User: The target is a flavodoxin from a Candidatus Lokiarchaeota archaeon: MKSIIAFYTRTGNTKKVAELIEKQLNADTEEIIDKKNRSGFFGWLKSGYHATMGKTTEIGELKSDPSQYDIIILGTPNWNKRMTPAIRTYINRFKEDFKNVAIYCTAEGRGVDSLLGDLKELIGKEPIAKMGFIKKDAEENVLDIKIKEFTEKIQNSMKVD

The starting design is a 63-residue minibinder: MSRRDPTLREAVERAAGALIDRFGEKAFEAALEAYENATDNEPGDDEFLRELAEYLYRYFRSR

Computed backbone of the complex, before any changes:
């Protein structure tokens, strides 16, 4: 099984989850870079608007070819119950190359189901696993349990005779 | 009002809540500054920022 984690992160939370998944699956990683400046007050404010409206963005040059992987694991922070523009751009560009897909998000606590649904709808096929990782998970020491749950579902889905 | 894009209205309402949480009574001033001074705007950003400032103006005048 050859897997890659393709994720966007603004403040590092989605990357931390990607690193934990990587350790469990021995997956490759691809951090998707948004070329638009999302930092600062104006960036923060406009980013929520852009995600809500379903906007795309300019993304950085990718190091990996998604068509070479059995599983694409997509990760995004939750911006107003929607995927980020960077992840929307990546999916729009490469979804015809995806074989099997898993999805995760990072969130403060709300909007996980809506965001995962937004991702599923754009991808156009059923993910083999999906999980929302919320701020409370780390505070309550259940993050590692949820990572294991997510990665085991991916591994079990790929155990075909 | 009733002719506004429901998705834009959602974005404005969420941004307003975030500004009130962050700036309290100064949220309108922050929104007005963003409308007047933000750079690197894309199509639609001006309308969003204007609608946000107008929303917060009405919010604080009604209180």

Where do they meet?

Advisor: The binder covers a largely hydrophobic helical stretch of the target, from Phe41 to Met53, bordered by loops carrying Lys36, Lys55, Asn80, Lys81 and Arg82. All structures and changes in binding here are predictions, not measurements.

User: Binder Thr7, in helix 1, rests on target Thr52 and Met53. What does T7L do?

Advisor: It is predicted to boost binding and is kept. Leucine touches target Met53, probably a good match for its nonpolar side chain, and binder Glu10 gains a salt bridge to target Arg82.

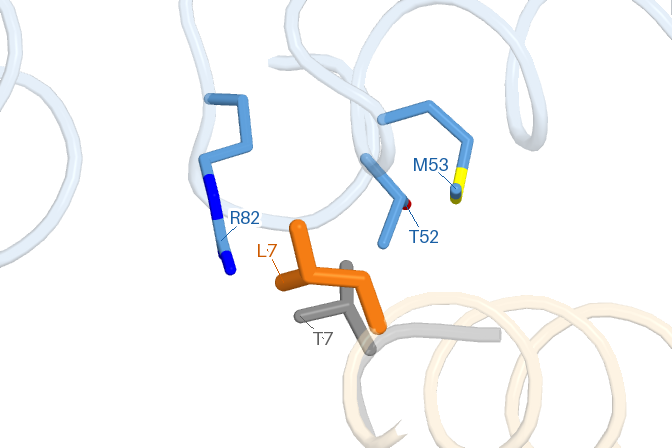
T7L, with the old side chain gray, the new one orange, and target Thr52, Met53 and Arg82 blue. In every panel, a dashed line is a polar contact in that particular model; the text follows the consensus of the predictions, so the two can differ.

User: What about A38V, where the binder's loop meets target Phe42?

Advisor: This mutant is predicted to bind far worse than the best design so far. Valine reaches target Lys46 as well as Phe42, but its branching may crowd the loop.

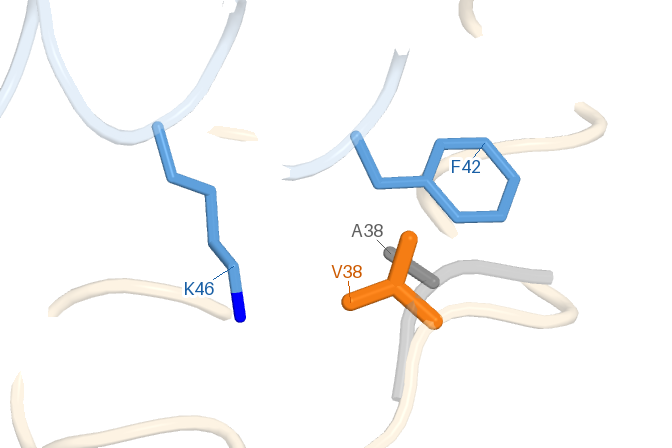
A38V beside target Phe42 and Lys46.

User: Binder Leu7 lies against target Met53. How does L7Y fare?

Advisor: The calculation strongly disfavors it. Tyrosine still meets Met53, but binder Asp40 loses a backbone hydrogen bond with target Lys36. The larger ring may shift the binder, and leucine stays.

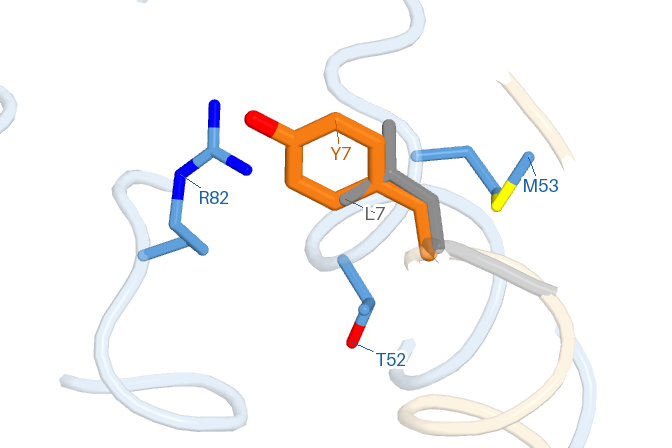
L7Y with target Thr52, Met53 and Arg82.

User: Binder Arg14 touches target Asn80 and Lys81, Arg22 touches target Trp44, and Asn41 hydrogen-bonds to target Lys46. What of R14S/R22Y/N41E?

Advisor: Together they are predicted to diminish binding. Serine hydrogen-bonds to Asn80, but tyrosine has no stable partner, glutamate only grazes Lys46, and binder Asp40 loses its backbone bond. The losses may outweigh the gain, though no single edit can be blamed.

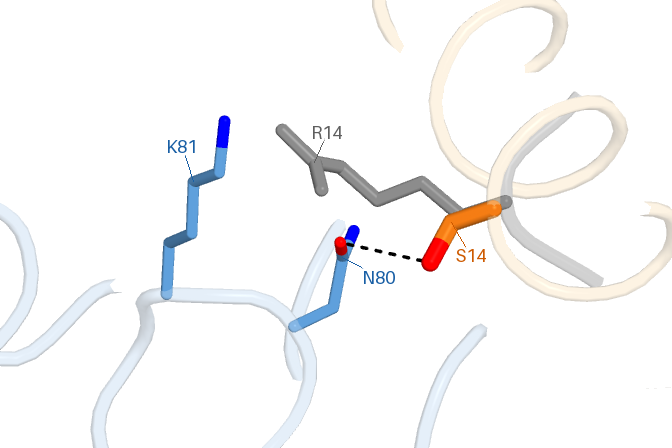
R14S with target Asn80 and Lys81.

User: Binder Ala18 sits against target Trp44. And A18M?

Advisor: It is predicted to be neutral, so alanine stays. Methionine meets the same ring and finds no further partner, so its length apparently adds little.

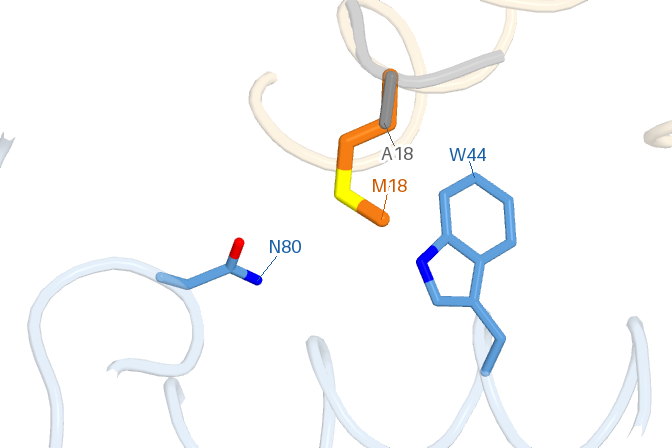
A18M with target Trp44 and Asn80.

User: In helix 3, binder Phe48 contacts target Leu45 and Tyr49. What happens with F48A?

Advisor: It is predicted to be highly deleterious. The mutant cannot be placed reliably on the target, probably because removing the ring hollows out the hydrophobic interface.

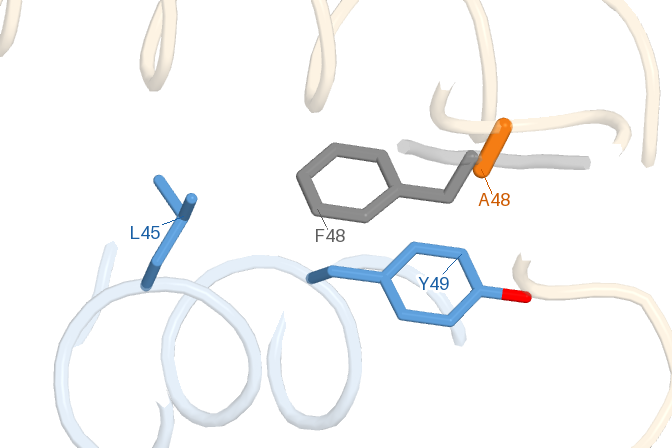
F48A overlaid on the earlier design's pose, with target Leu45 and Tyr49.

User: Binder Asn37, in helix 2, leans on target Phe42. What does N37S do?

Advisor: It is predicted to bind worse. Serine retains that contact, while binder Asp40 loses its backbone bond with target Lys36, perhaps because the adjoining loop shifts.

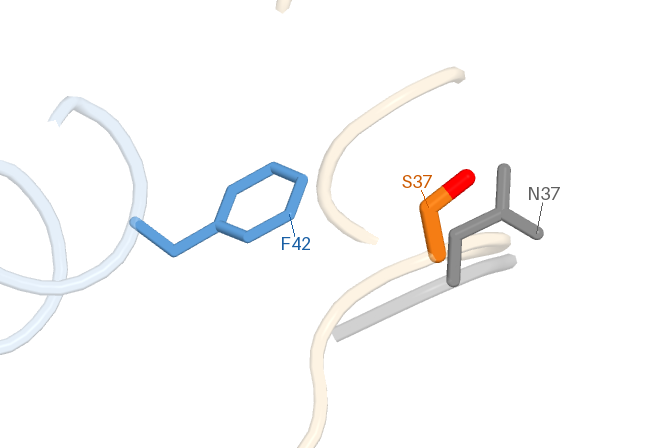
N37S beside target Phe42.

User: Binder Ala15 only brushes target Leu45. How about A15I?

Advisor: The calculation disfavors it. Isoleucine reaches target Gly48 and Tyr49, and binder Ala30 meets target Phe41. However, binder Asp40 loses its backbone bond, and Asp45 its salt bridge to target Lys46. Branching so near the backbone may displace the binder.

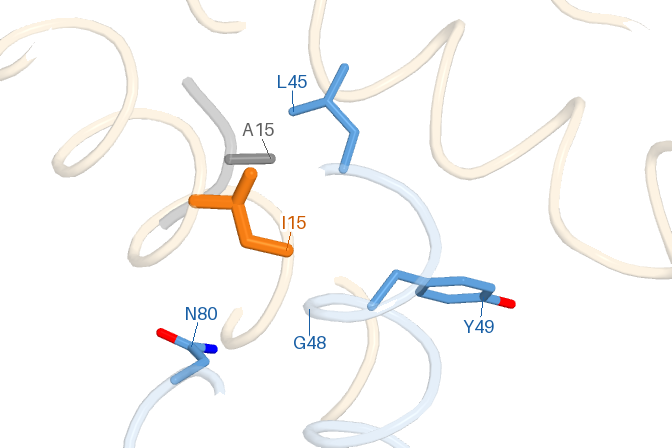
A15I with target Leu45, Gly48, Tyr49 and Asn80.

User: Binder Arg14 lies against target Asn80 and Lys81. What does R14D do?

Advisor: This mutant is predicted to bind better and becomes the best design so far. Aspartate hardly reaches target Thr52 and Asn80, so the benefit probably comes from removing a positive charge beside Lys81.

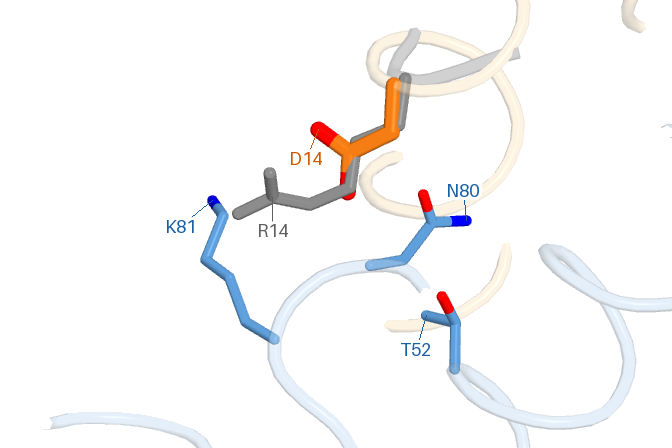
R14D with target Thr52, Asn80 and Lys81.

User: Binder Leu19 contacts target Phe41, Trp44 and Leu45. And L19V?

Advisor: It is predicted to diminish binding. Valine keeps only Phe41, and neighboring contacts rearrange, with binder Thr39 losing its backbone bond to target Lys46. The shorter side chain probably leaves this patch underfilled.

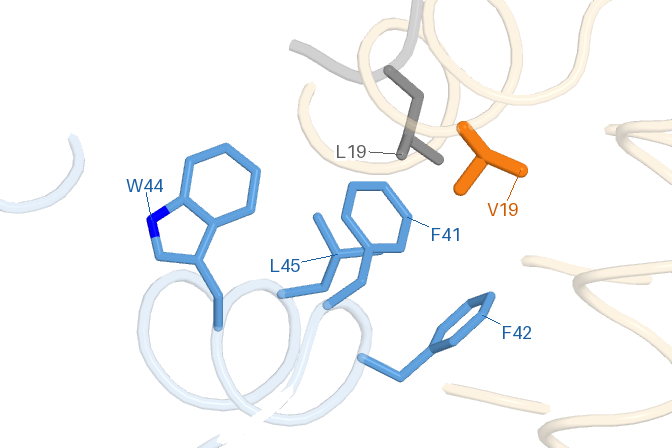
L19V with target Phe41, Phe42, Trp44 and Leu45.

User: Binder Phe23 touches target Phe41, Tyr35 has no lasting target contact, and Asn37 now skims target Phe42. What of F23Y/Y35F/N37S?

Advisor: The combination is predicted to be deleterious. Tyrosine keeps Phe41, serine rests on Phe42, and binder Asp14 gains a hydrogen bond to target Asn80. These contacts don't explain the result, though N37S was also disfavored alone.

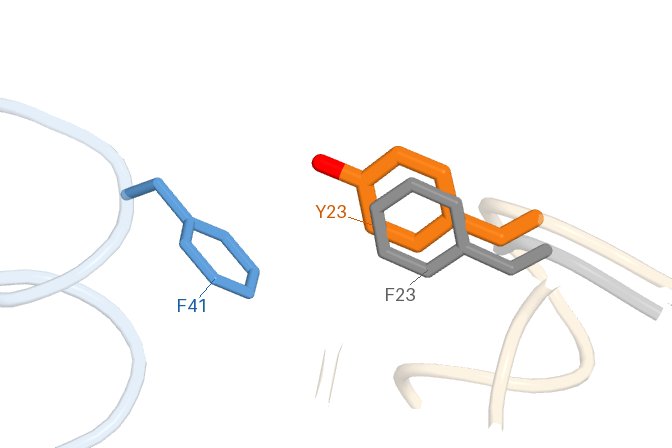
F23Y beside target Phe41.

User: How does N37R fare, at that same light contact with target Phe42?

Advisor: It is predicted to bind worse, although arginine lies against the ring. With serine also disfavored, asparagine may suit the local backbone better.

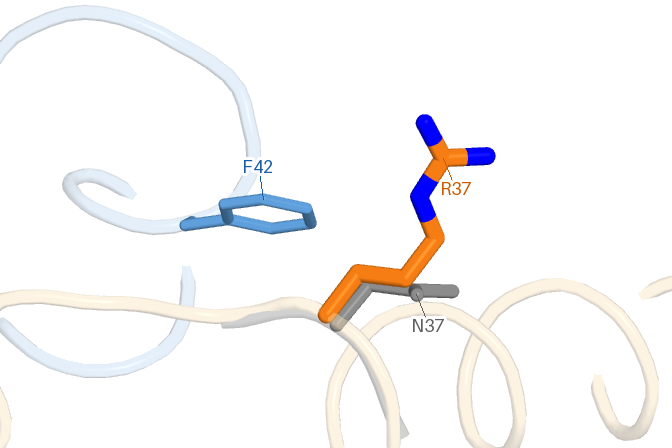
N37R beside target Phe42.

User: Binder Ala11 nestles against target Tyr49 and Thr52. What about A11S?

Advisor: It is disfavored by the calculation. Serine keeps both partners and binder Asn37 settles on target Phe42, but binder Leu8 loses Tyr49. A hydroxyl may be costly to bury here.

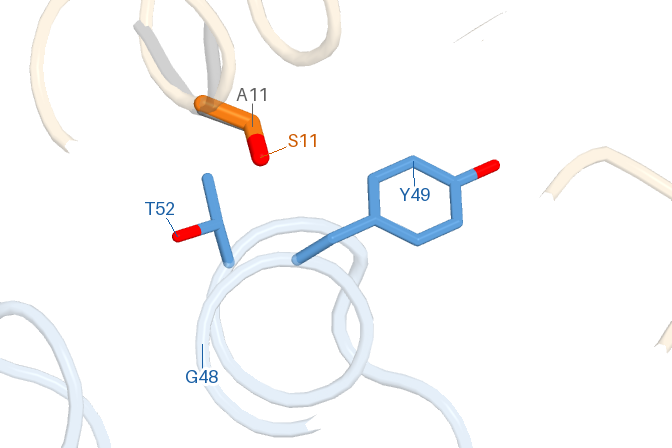
A11S with target Gly48, Tyr49 and Thr52.

User: Binder Ala38 rests on target Phe42. What does A38P do?

Advisor: It is predicted to diminish binding. Proline makes no consistent target contact, binder Leu19 and Arg22 lose target Trp44, and binder Glu42 loses target His50. Like valine, proline may distort a loop that accommodates alanine.

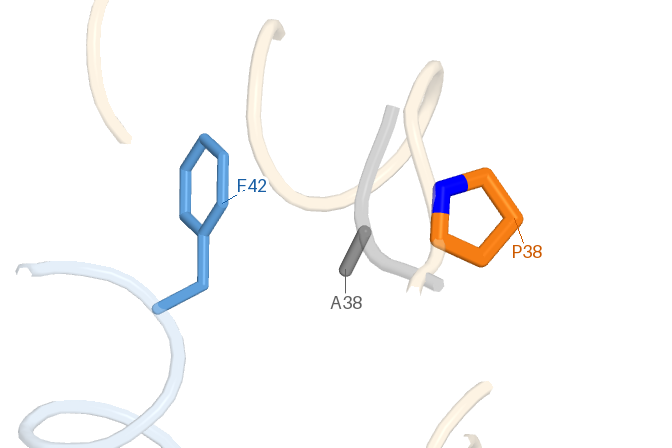
A38P with target Phe42.

User: Binder Glu10 touches target Thr52 and pairs with target Arg82, Phe23 meets target Phe41, and Asn41 hydrogen-bonds to target Lys46. And E10Q/F23Q/N41W?

Advisor: This mutant is predicted to bind far worse. Gln10 keeps Thr52 without the salt bridge, Gln23 scarcely reaches Phe41, and tryptophan finds no stable partner. Any of these losses could contribute.

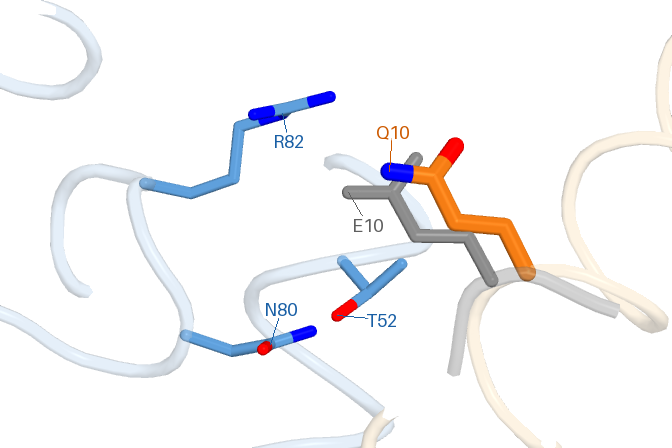
E10Q with target Thr52, Asn80 and Arg82.

User: In the binder's loop, Glu42 touches target His50 and forms a salt bridge with target Lys36. What happens with E42F?

Advisor: The calculation strongly disfavors it, and no dependable binding pose emerges. An uncharged ring cannot replace the salt bridge, which probably helps anchor the loop.

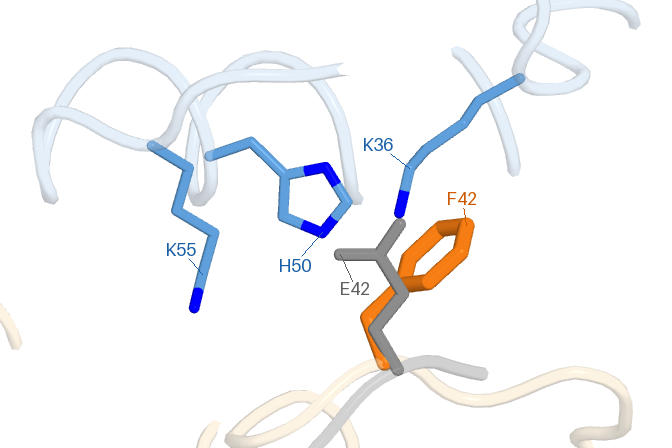
E42F with target Lys36, His50 and Lys55.

User: Binder Pro6 has no regular target partner, Ala15 grazes target Leu45, and Leu19 contacts target Phe41, Trp44 and Leu45. What of P6E/A15M/L19V?

Advisor: The set is predicted to be beneficial, and all three edits are kept. Methionine spreads over target Trp44, Leu45 and Gly48, valine only skims Trp44 and Leu45, and glutamate has no steady partner. Binder Asp14 gains a hydrogen bond to target Asn80 and a salt bridge to target Lys81. Flexible methionine may fit where isoleucine did not, filling room left by the smaller valine, but the edits' separate contributions are unknown.

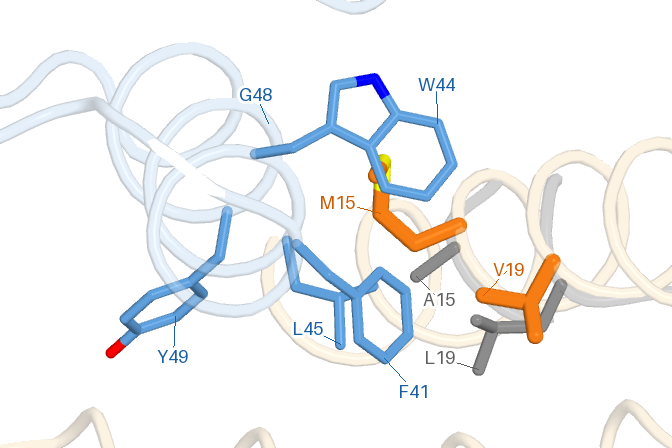
A15M/L19V with target Phe41, Trp44, Leu45, Gly48 and Tyr49.

User: Binder Arg4 lightly touches target Met53. How does R4I fare?

Advisor: It is predicted to diminish binding sharply, leaving no trustworthy pose. Arginine's faint contact doesn't explain so large an effect.

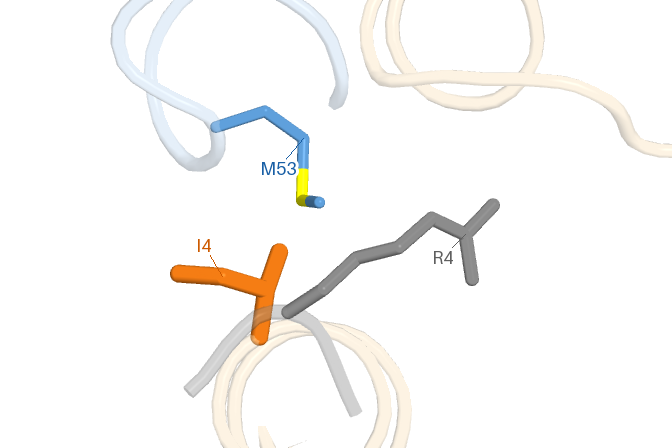
R4I overlaid on the earlier design's pose, with target Met53.

User: Which design is best overall?

Advisor: The one carrying P6E/T7L/R14D/A15M/L19V, which is predicted to bind far better than the start, with a confidently modelled interface: MSRRDELLREAVEDMAGAVIDRFGEKAFEAALEAYENATDNEPGDDEFLRELAEYLYRYFRSR

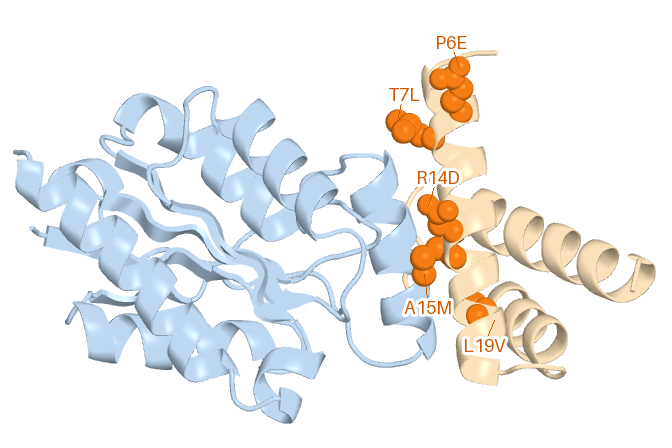
The final complex, with the target pale blue, the binder pale orange, and side chains that differ from the start as orange spheres.

User: What does this target want from a binder?

Advisor: The predictions favor nonpolar cover for its helical stretch: binder Phe48 on target Leu45 and Tyr49, Leu7 on target Met53, and small alanines at binder positions 11 and 38. Target Trp44 and Leu45 are covered by binder Leu19 or, in the best combination, by Met15 alongside Val19.

Around that patch, they favor acidic and polar groups facing the target's positive charges: binder Glu10 and Asp14 near target Lys81 and Arg82, Glu42 at target Lys36, and Asn41 at target Lys46, although positions 10 and 41 were changed only in combinations.

In the binder, the predictions argue against arginine at 14, tyrosine at 7, serine at 11, isoleucine at 15, valine or proline at 38, shortening Leu19 alone, and the replacements tried for Arg4, Asn37, Glu42 and Phe48.